Designing a minibinder for a Streptomyces DUF3224 protein

A tryptophan on a beta strand is the landmark of this site on the DUF3224 domain-containing protein from Streptomyces. Other nonpolar side chains lie beside it, and its strand leads into a loop rich in glutamate.

Target sequence: MAGQQAAKATFRMLSWDEKPLGEEQEGGPRIVHASTTQRFEGEIEGDVRAEYLMVRPDDTFADIAGMLTVTGTLGGRSGGFALRTNGTFDKGTLQAELWVVPGSGTGELAGLSGGGNYLSQEEAAGTVSLSYRFD

Starting binder, 82 residues: MPKLREYVRRRYVIRKNGKEMTINADIPVDHRDVRWARLRVKDLKTGEVQEEIMLLMDAYFFRMALGGDPDIEVEIEEVEPQ

Backbone model:
């Protein structure tokens, strides 16, 4: 049985396409759907697509929930997997939790489970950290 | 019938060091309850400067996306809508 493993990567955001999700009340928070493409580099190598829902009480804060799909390699194993995320973006600081969606691993990543975090602060490169195993 | 807020779609592209970051965003036409920023991106190797006026949140997203590149300087200044 495989033990818990760790992987770290930096992320680079390639595109961000945001739209209001629907009707908004005057003076209320903006509710936004965003689609993004990203690249992970490091112990996770891959192309990333993500879909987020965001609630923005103002233009400096967002509460975020979404799903990411990753295609590439994790710890040298090739395949794809999906991550669920929730977190906040506050004046340029991103803090989010990640959970591997059970059953989403493909190829050499079949049976993948785990979780981690997604962090970016100020002007530093954004990072992804996963703790994972195979069942 | 509820009134729908009107939006105009804007596209912002920053290209530095052979890399590209794009934001597409719907901007409220009436500018109510929005905050704006000037994003200033300087290529430190060439001295080239790109400035864009965008929603304050989007400026933060660009700074995050460009973070960690020692050859790029990013500044954000909140401004009045114009």
């Amino acid at each position: 049985m495989a033990g818990q493993q760790a992987a770290k990567a930096t992320f680079r955001m390639l595109s961000w396409d945001e739209k209001p999700l629907g009707e908004e009340q005057e003076g209320g928070p903006r509710i936004v759907h965003a689609s993004t493409t990203q690249r992970f580099e490091g112990e996770i190598e891959g192309d990333v697509r993500a879909e987020y829902l965001m609630v923005r009480p103002d233009d400096t804060f967002a509460d975020i929930a979404g799903m990411l799909t990753v295609t590439g390699t994790l710890g040298g194993r090739s395949g794809g997997f999906a991550l669920r995320t929730n977190g906040t973006f506050d004046k340029g600081t991103l803090q989010a939790e990640l959970w591997v969606v059970p059953g989403s691993g493909t190829g050499e990543l079949a049976g993948l489970s785990g979780g981690g975090n997604y962090l970016s602060q100020e002007e530093a490169a954004g990072t992804v950290s996963l703790s994972y195993r195979f069942d | 019938m509820p009134k729908l807020r009107e939006y105009v779609r804007r596209r912002y592209v920053i290209r530095k060091n052979g890399k590209e970051m794009t934001i597409n965003a719907d901007i409220p036409v009436d500018h109510r309850d929005v905050r704006w920023a000037r994003l200033r991106v300087k290529d430190l190797k060439t001295g080239e400067v790109q400035e864009e006026i965008m929603l304050l949140m989007d400026a933060y997203f660009f700074r995050m996306a460009l973070g960690g590149d020692p050859d790029i300087e990013v500044e954000i200044e909140e401004v009045e809508p114009q």

All complexes described here are computer models, and all binding outcomes are predictions drawn from them rather than measurements.

At the start, the binder's second strand pairs with the backbone of target L14, W16 and E18, while its helix lies against the area around target F89. Mutations are always in the binder. Each mutant is made from and compared with the running best, initially the starting design, and its mutations are carried forward only if predicted binding improves.

1. Problem: What does Y7->M do in the binder's first strand? Solution: Predicted binding is reduced. The tyrosine rests on target P20 and hydrogen-bonds to target E24. Methionine still touches E24 but gives up both the hydrogen bond and the proline contact. Aromatic rings stack well on proline, and a flexible chain is probably a poor substitute.

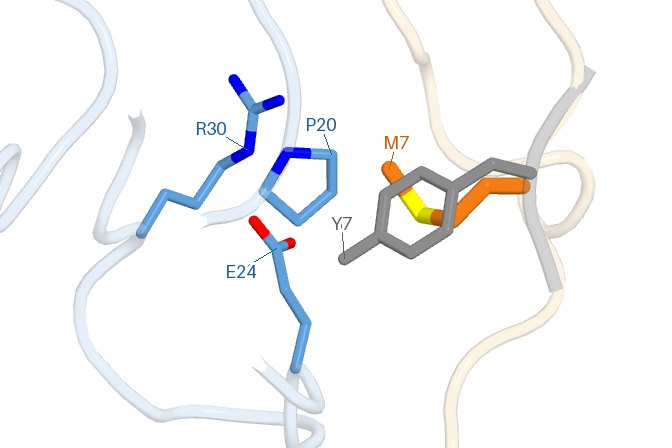
Y7->M near target P20, E24 and R30, with the old side chain in gray, the new one in orange and target residues in blue. In every panel, a dashed line is a polar contact in that particular model; a bond that most other predictions lack is treated as absent in the text.

2. Problem: How does P2->H/Y7->N fare? Solution: It is a far poorer predicted binder. Binder P2, in the opening loop, only grazes target E23, so losing the Y7 ring seems the likelier cause. However, the mutations come together, and the mutant has no reliably modelled position on the target from which to read new contacts.

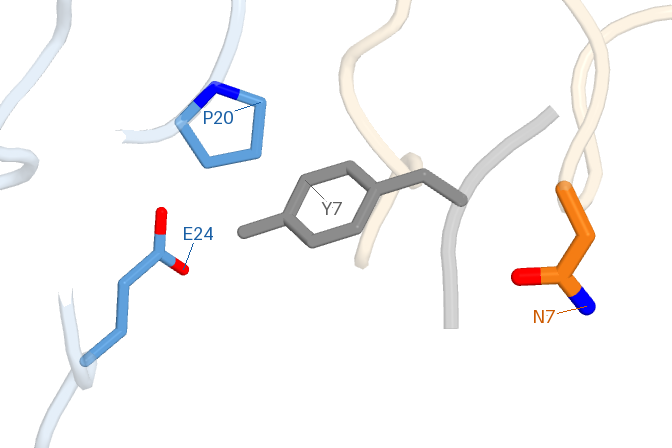
Y7->N with target P20 and E24.

3. Problem: What follows from D26->W/M57->E, in the second strand and the helix? Solution: Predicted affinity decreases sharply. Binder D26 originally meets target K19 and P20, while binder M57 nestles among target R56, D59, T60, F61 and F89. No trustworthy complex emerges for the mutant. Glutamate may put a charge in a partly aromatic pocket, or tryptophan may crowd the strand.

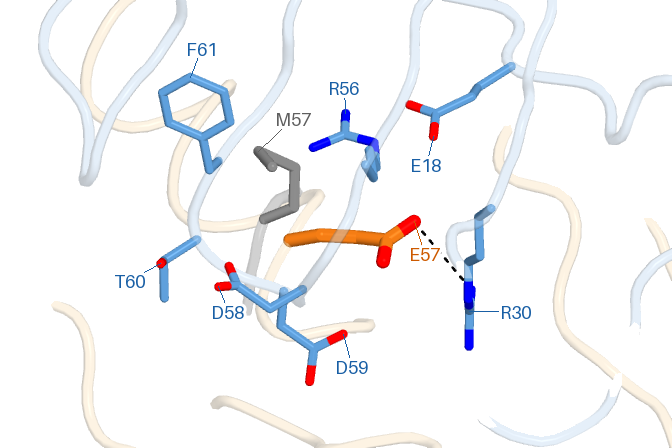
M57->E among target residues including R56, D59, T60 and F61.

4. Problem: What is the effect of I53->V/F61->L? Solution: Predicted binding is improved, and this mutant becomes the running best. Binder position 53, in the fourth strand, has no lasting target contact before or after. In the helix, leucine touches target W16 and F89, just as phenylalanine does. It may fit between those rings more comfortably, but neither mutation can be credited alone.

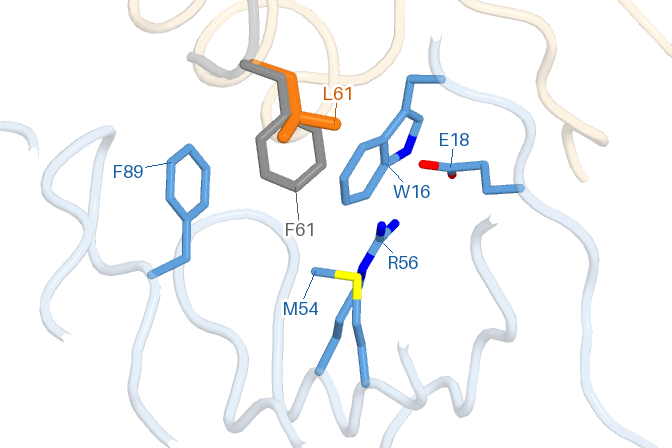
F61->L with target W16, E18, M54, R56 and F89.

5. Problem: How does the second strand respond to A25->N? Solution: The mutant is expected to be a weaker binder. Both side chains touch target E18, but binder M57 loses its backbone hydrogen bond to target D59. The larger asparagine may nudge the binder out of position.

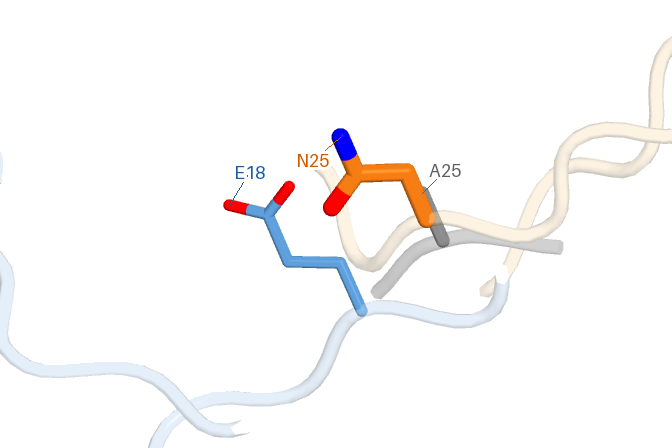
A25->N beside target E18.

6. Problem: What happens with a branched side chain, Y7->I? Solution: Predicted affinity decreases. Isoleucine loses the contact with target P20 and only brushes target E24, with no hydrogen bond. Binder A25 also leaves target E18. Binder P2 and K3 pick up contacts with target Q25 and E26, apparently too little to make up for the ring.

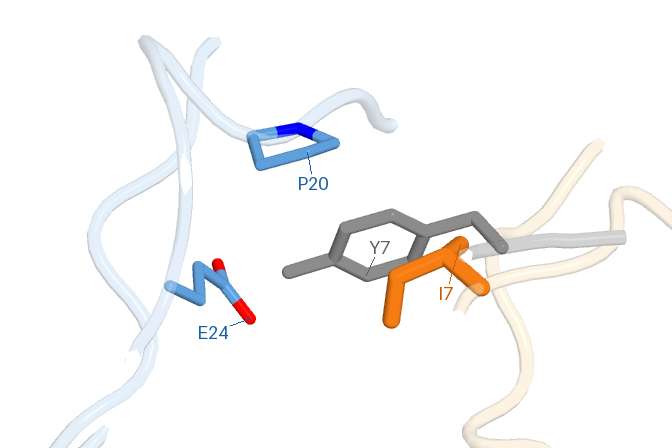
Y7->I with target P20 and E24.

7. Problem: What does Y60->E do on the helix? Solution: Predicted binding is greatly reduced. Tyrosine lies across target T60, F89, K91 and G92, and glutamate keeps all but T60. Binder L56 also loses target T60, and binder M57 its backbone bond to target D59. Trading a broad ring for a charged group probably unseats this part of the helix.

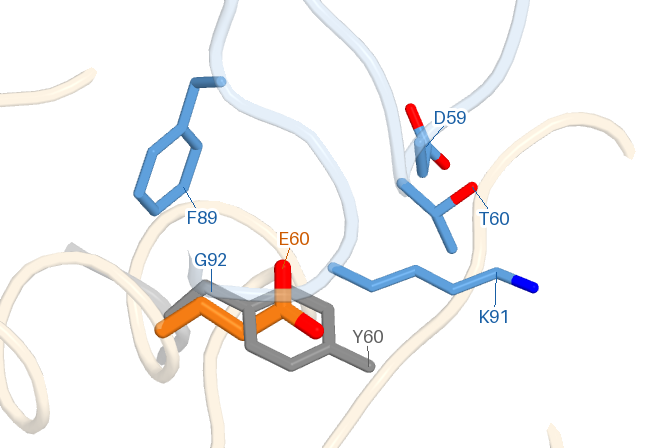
Y60->E with target D59, T60, F89, K91 and G92.

8. Problem: Where does T22->Q/Y60->D rank? Solution: It is expected to be a much weaker binder. Binder Q22 preserves the backbone pairing with target L14 and W16 and adds a contact with target S15. Binder positions 56 and 60 both lose target T60, and the aspartate sits near the like charge of target E122. The resemblance to mutant 7 suggests that position 60 is the main cause.

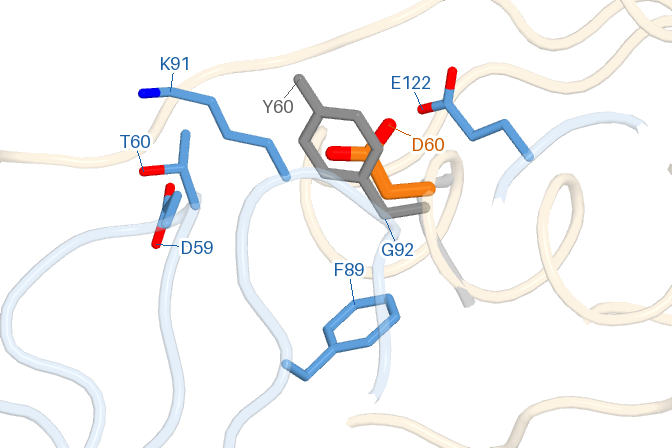
Y60->D with target residues including T60, F89, G92 and E122.

9. Problem: What comes of D30->N, in a binder loop? Solution: Predicted affinity increases, and the mutation joins the running best. Aspartate has no stable target contact, whereas asparagine touches and hydrogen-bonds to target E26. Binder K3 also pairs with the E26 backbone, and binder P2 meets target Q25. Removing a negative charge plausibly lets this acidic target loop settle closer.

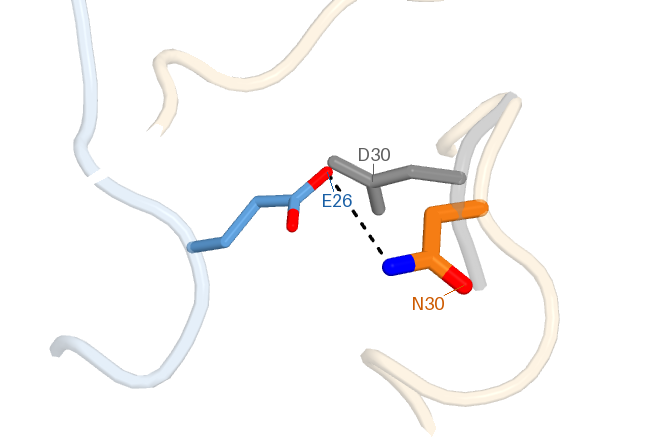
D30->N beside target E26.

10. Problem: How does L4->K/M64->L compare? Solution: Predicted binding is essentially unchanged, so neither mutation is kept. Binder L4 only skims the acidic loop, while lysine forms a salt bridge to target E23. On the helix, L64 keeps target F89 and S120 but trades target M13 and L94 for F11. The mutations could each be neutral or could cancel out.

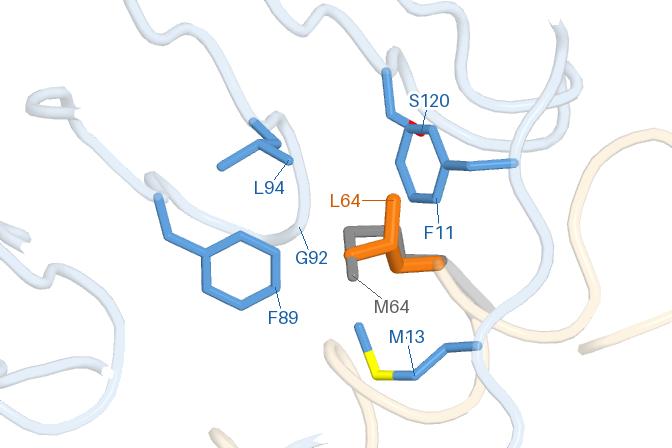
M64->L with target F11, M13, F89, G92, L94 and S120.

11. Problem: What about aromatic rings in the opening loop and the helix, R5->F/L56->Y? Solution: This is a poorer predicted binder. Arginine forms a salt bridge with target E24 and hydrogen-bonds to the backbone of target E24, Q25, G28 and P29. Phenylalanine merely leans on target E24 and E26, and binder N30 lets go of E26. Binder Y56 adds a contact with target D59, so the lost polar network is the likelier explanation.

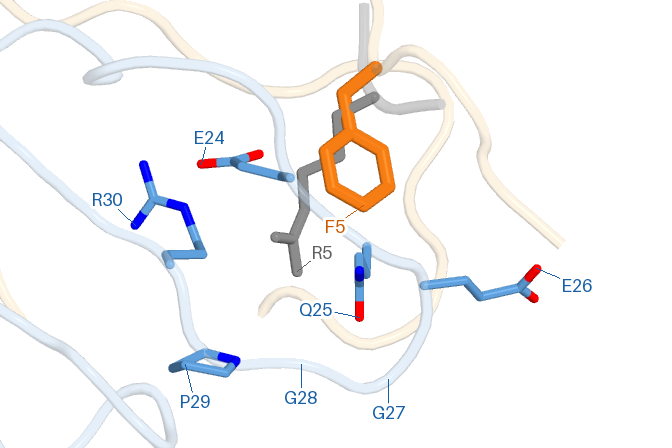
R5->F alongside target residues E24 through R30.

12. Problem: What does shortening a second-strand side chain, M21->S, do? Solution: Predicted affinity stays about the same. Methionine covers target M13, L14 and S15, while serine hydrogen-bonds to the M13 backbone, and binder I23 now touches M13 too. These new contacts may offset the lost nonpolar surface.

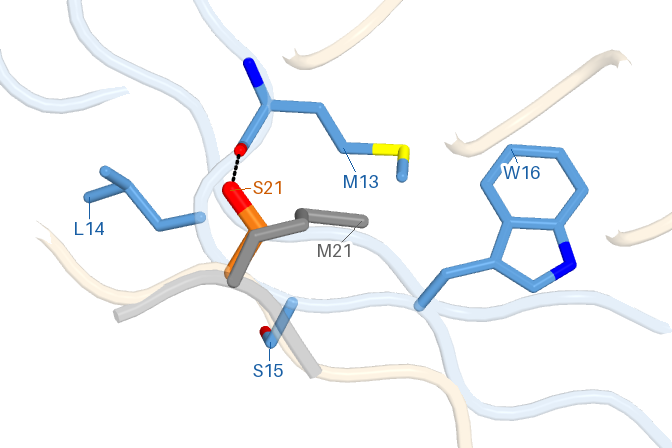
M21->S with target M13, L14, S15 and W16.

13. Problem: What is the result of Y7->F? Solution: Predicted binding is about unchanged, and tyrosine stays. Phenylalanine lacks the hydroxyl that bonds to target E24 but still rests on target P20. Set beside methionine and isoleucine, this suggests that the ring matters more than the hydrogen bond.

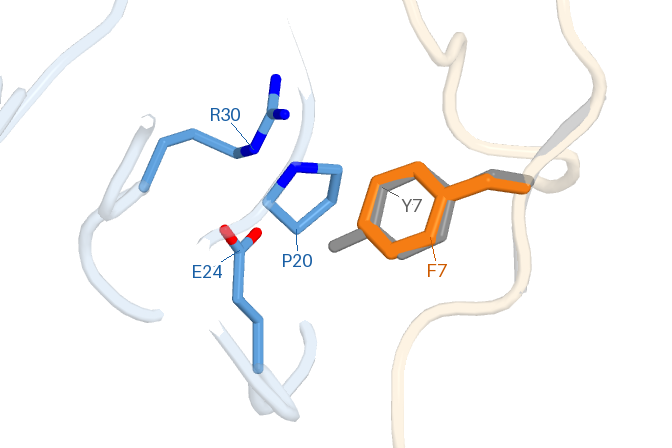
Y7->F with target P20, E24 and R30.

14. Problem: How does K16->A, in the first strand, fare? Solution: It is a better predicted binder and becomes the running best. Neither side chain holds a target contact. Elsewhere, binder R9 is no longer close to the like charge of target K19, while binder G68 loses a backbone bond to target E123. These indirect shifts do not clearly explain the gain.

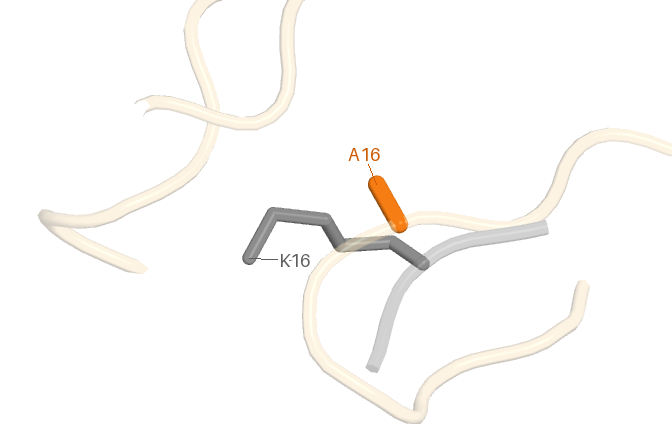
K16->A, with no target residue near enough to be drawn.

15. Problem: What does a positive charge on the helix, Y60->R, bring? Solution: Predicted affinity decreases. Arginine keeps target F89, K91 and G92 but, like the acidic replacements, misses target T60. Binder A25 and D26 also lose contact with target E18 and K19, respectively. With either charge disfavored, this patch seems to prefer a broad, neutral side chain.

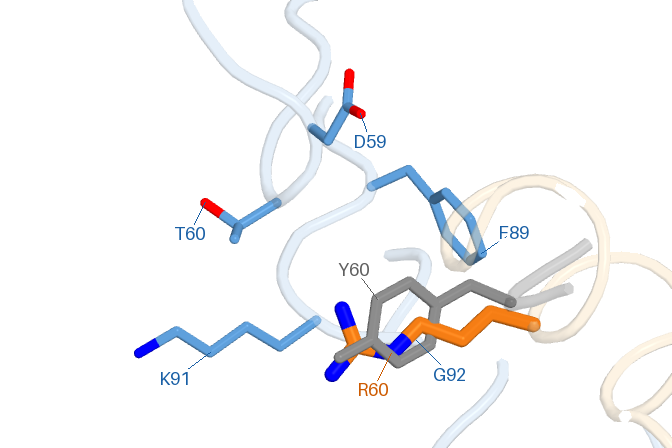
Y60->R with target D59, T60, F89, K91 and G92.

16. Problem: How do the uncharged replacements R5->Q/Y60->L perform? Solution: Predicted binding is strongly reduced. Glutamine keeps the backbone pairing with target E24 but loses the salt bridge and the bonds to target G28 and P29. Leucine touches the same target residues as tyrosine. The contacts point toward binder position 5, though leucine may also fit less well than a flat ring.

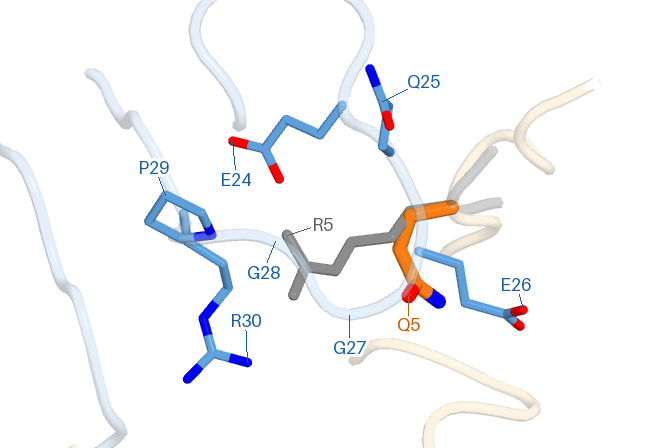
R5->Q alongside target residues E24 through R30.

17. Problem: What does V34->Y do in a binder loop? Solution: Predicted affinity is roughly level, so valine remains. Valine hardly reaches target R30 and D59, whereas tyrosine hydrogen-bonds to target E26, and binder P28 gains target R30. Binder D26 and D33 lose their packing against target K19 and E26, respectively, which may even the balance.

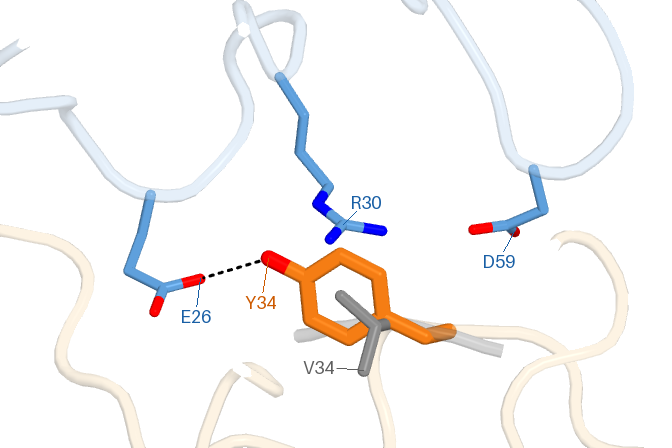
V34->Y with target E26, R30 and D59.

18. Problem: Where does Y7->W/D33->N rank? Solution: It is expected to be a weaker binder. Tryptophan keeps target P20 and reaches target R30, without bonding to target E24. Binder N33 loses the aspartate's hydrogen bond to the target G27 backbone, and binder R35 no longer lies against target D59. Either the bulkier ring or the loosened loop could be responsible.

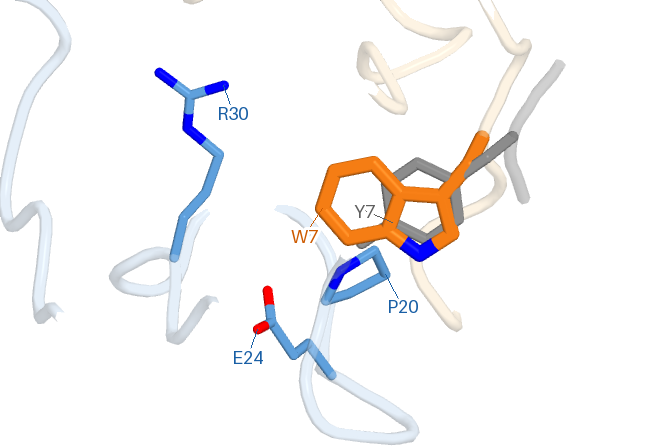
Y7->W with target P20, E24 and R30.

19. Problem: What happens with Y7->R? Solution: Predicted binding is reduced. Arginine keeps the contact with target P20 and forms a salt bridge to target E24, but it also approaches the positive charge of target R30. Binder R5 loses its hold on target P29 and R30. Repulsion and the disturbed neighbor probably outweigh the new ion pair.

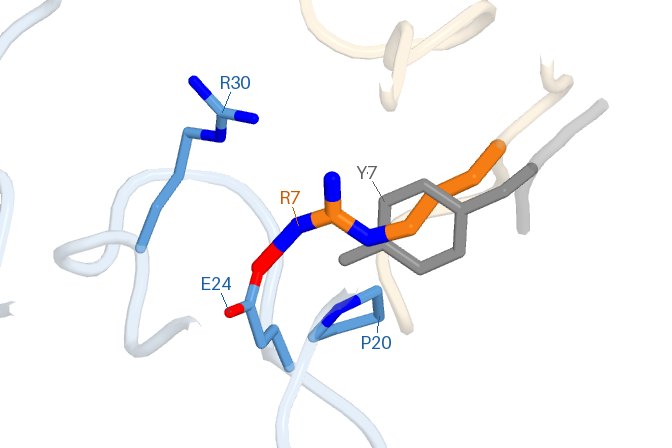
Y7->R with target P20, E24 and R30.

The best design overall is mutant 14, which carries K16->A/D30->N/I53->V/F61->L and is expected to be a far stronger binder than the start. Its interface is modelled with confidence.

Final sequence: MPKLREYVRRRYVIRANGKEMTINADIPVNHRDVRWARLRVKDLKTGEVQEEVMLLMDAYLFRMALGGDPDIEVEIEEVEPQ

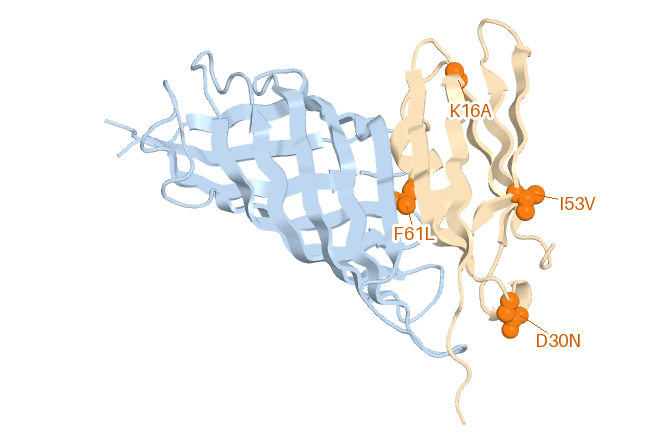
The whole final complex, with the target in pale blue, the binder in pale orange and side chains that differ from the start as orange spheres.

The predictions favor a binder that pairs a strand with target L14, W16 and E18 and lays a helix over target F89. On that strand, a small alanine is preferred to asparagine at binder position 25, while position 21 accepts methionine or serine. On the helix, binder M57, Y60, L61 and M64 supply a largely nonpolar face. Tyrosine is the best residue tried at 60, and charges there, especially negative ones, are to be avoided. The case for leucine at 61 and against glutamate at 57 rests on paired mutations.

Around target P20 and the acidic loop, the predictions favor tyrosine or phenylalanine at binder position 7 over aliphatic or positively charged side chains, and asparagine over aspartate at 30. Arginine appears to suit binder position 5, where it can bond to both a glutamate and the loop backbone, although it is only replaced in paired mutations. Alanine is preferred to lysine at binder position 16 for reasons that remain unclear. An added salt bridge or hydrogen bond does not guarantee better predicted binding, particularly when it displaces contacts already in place.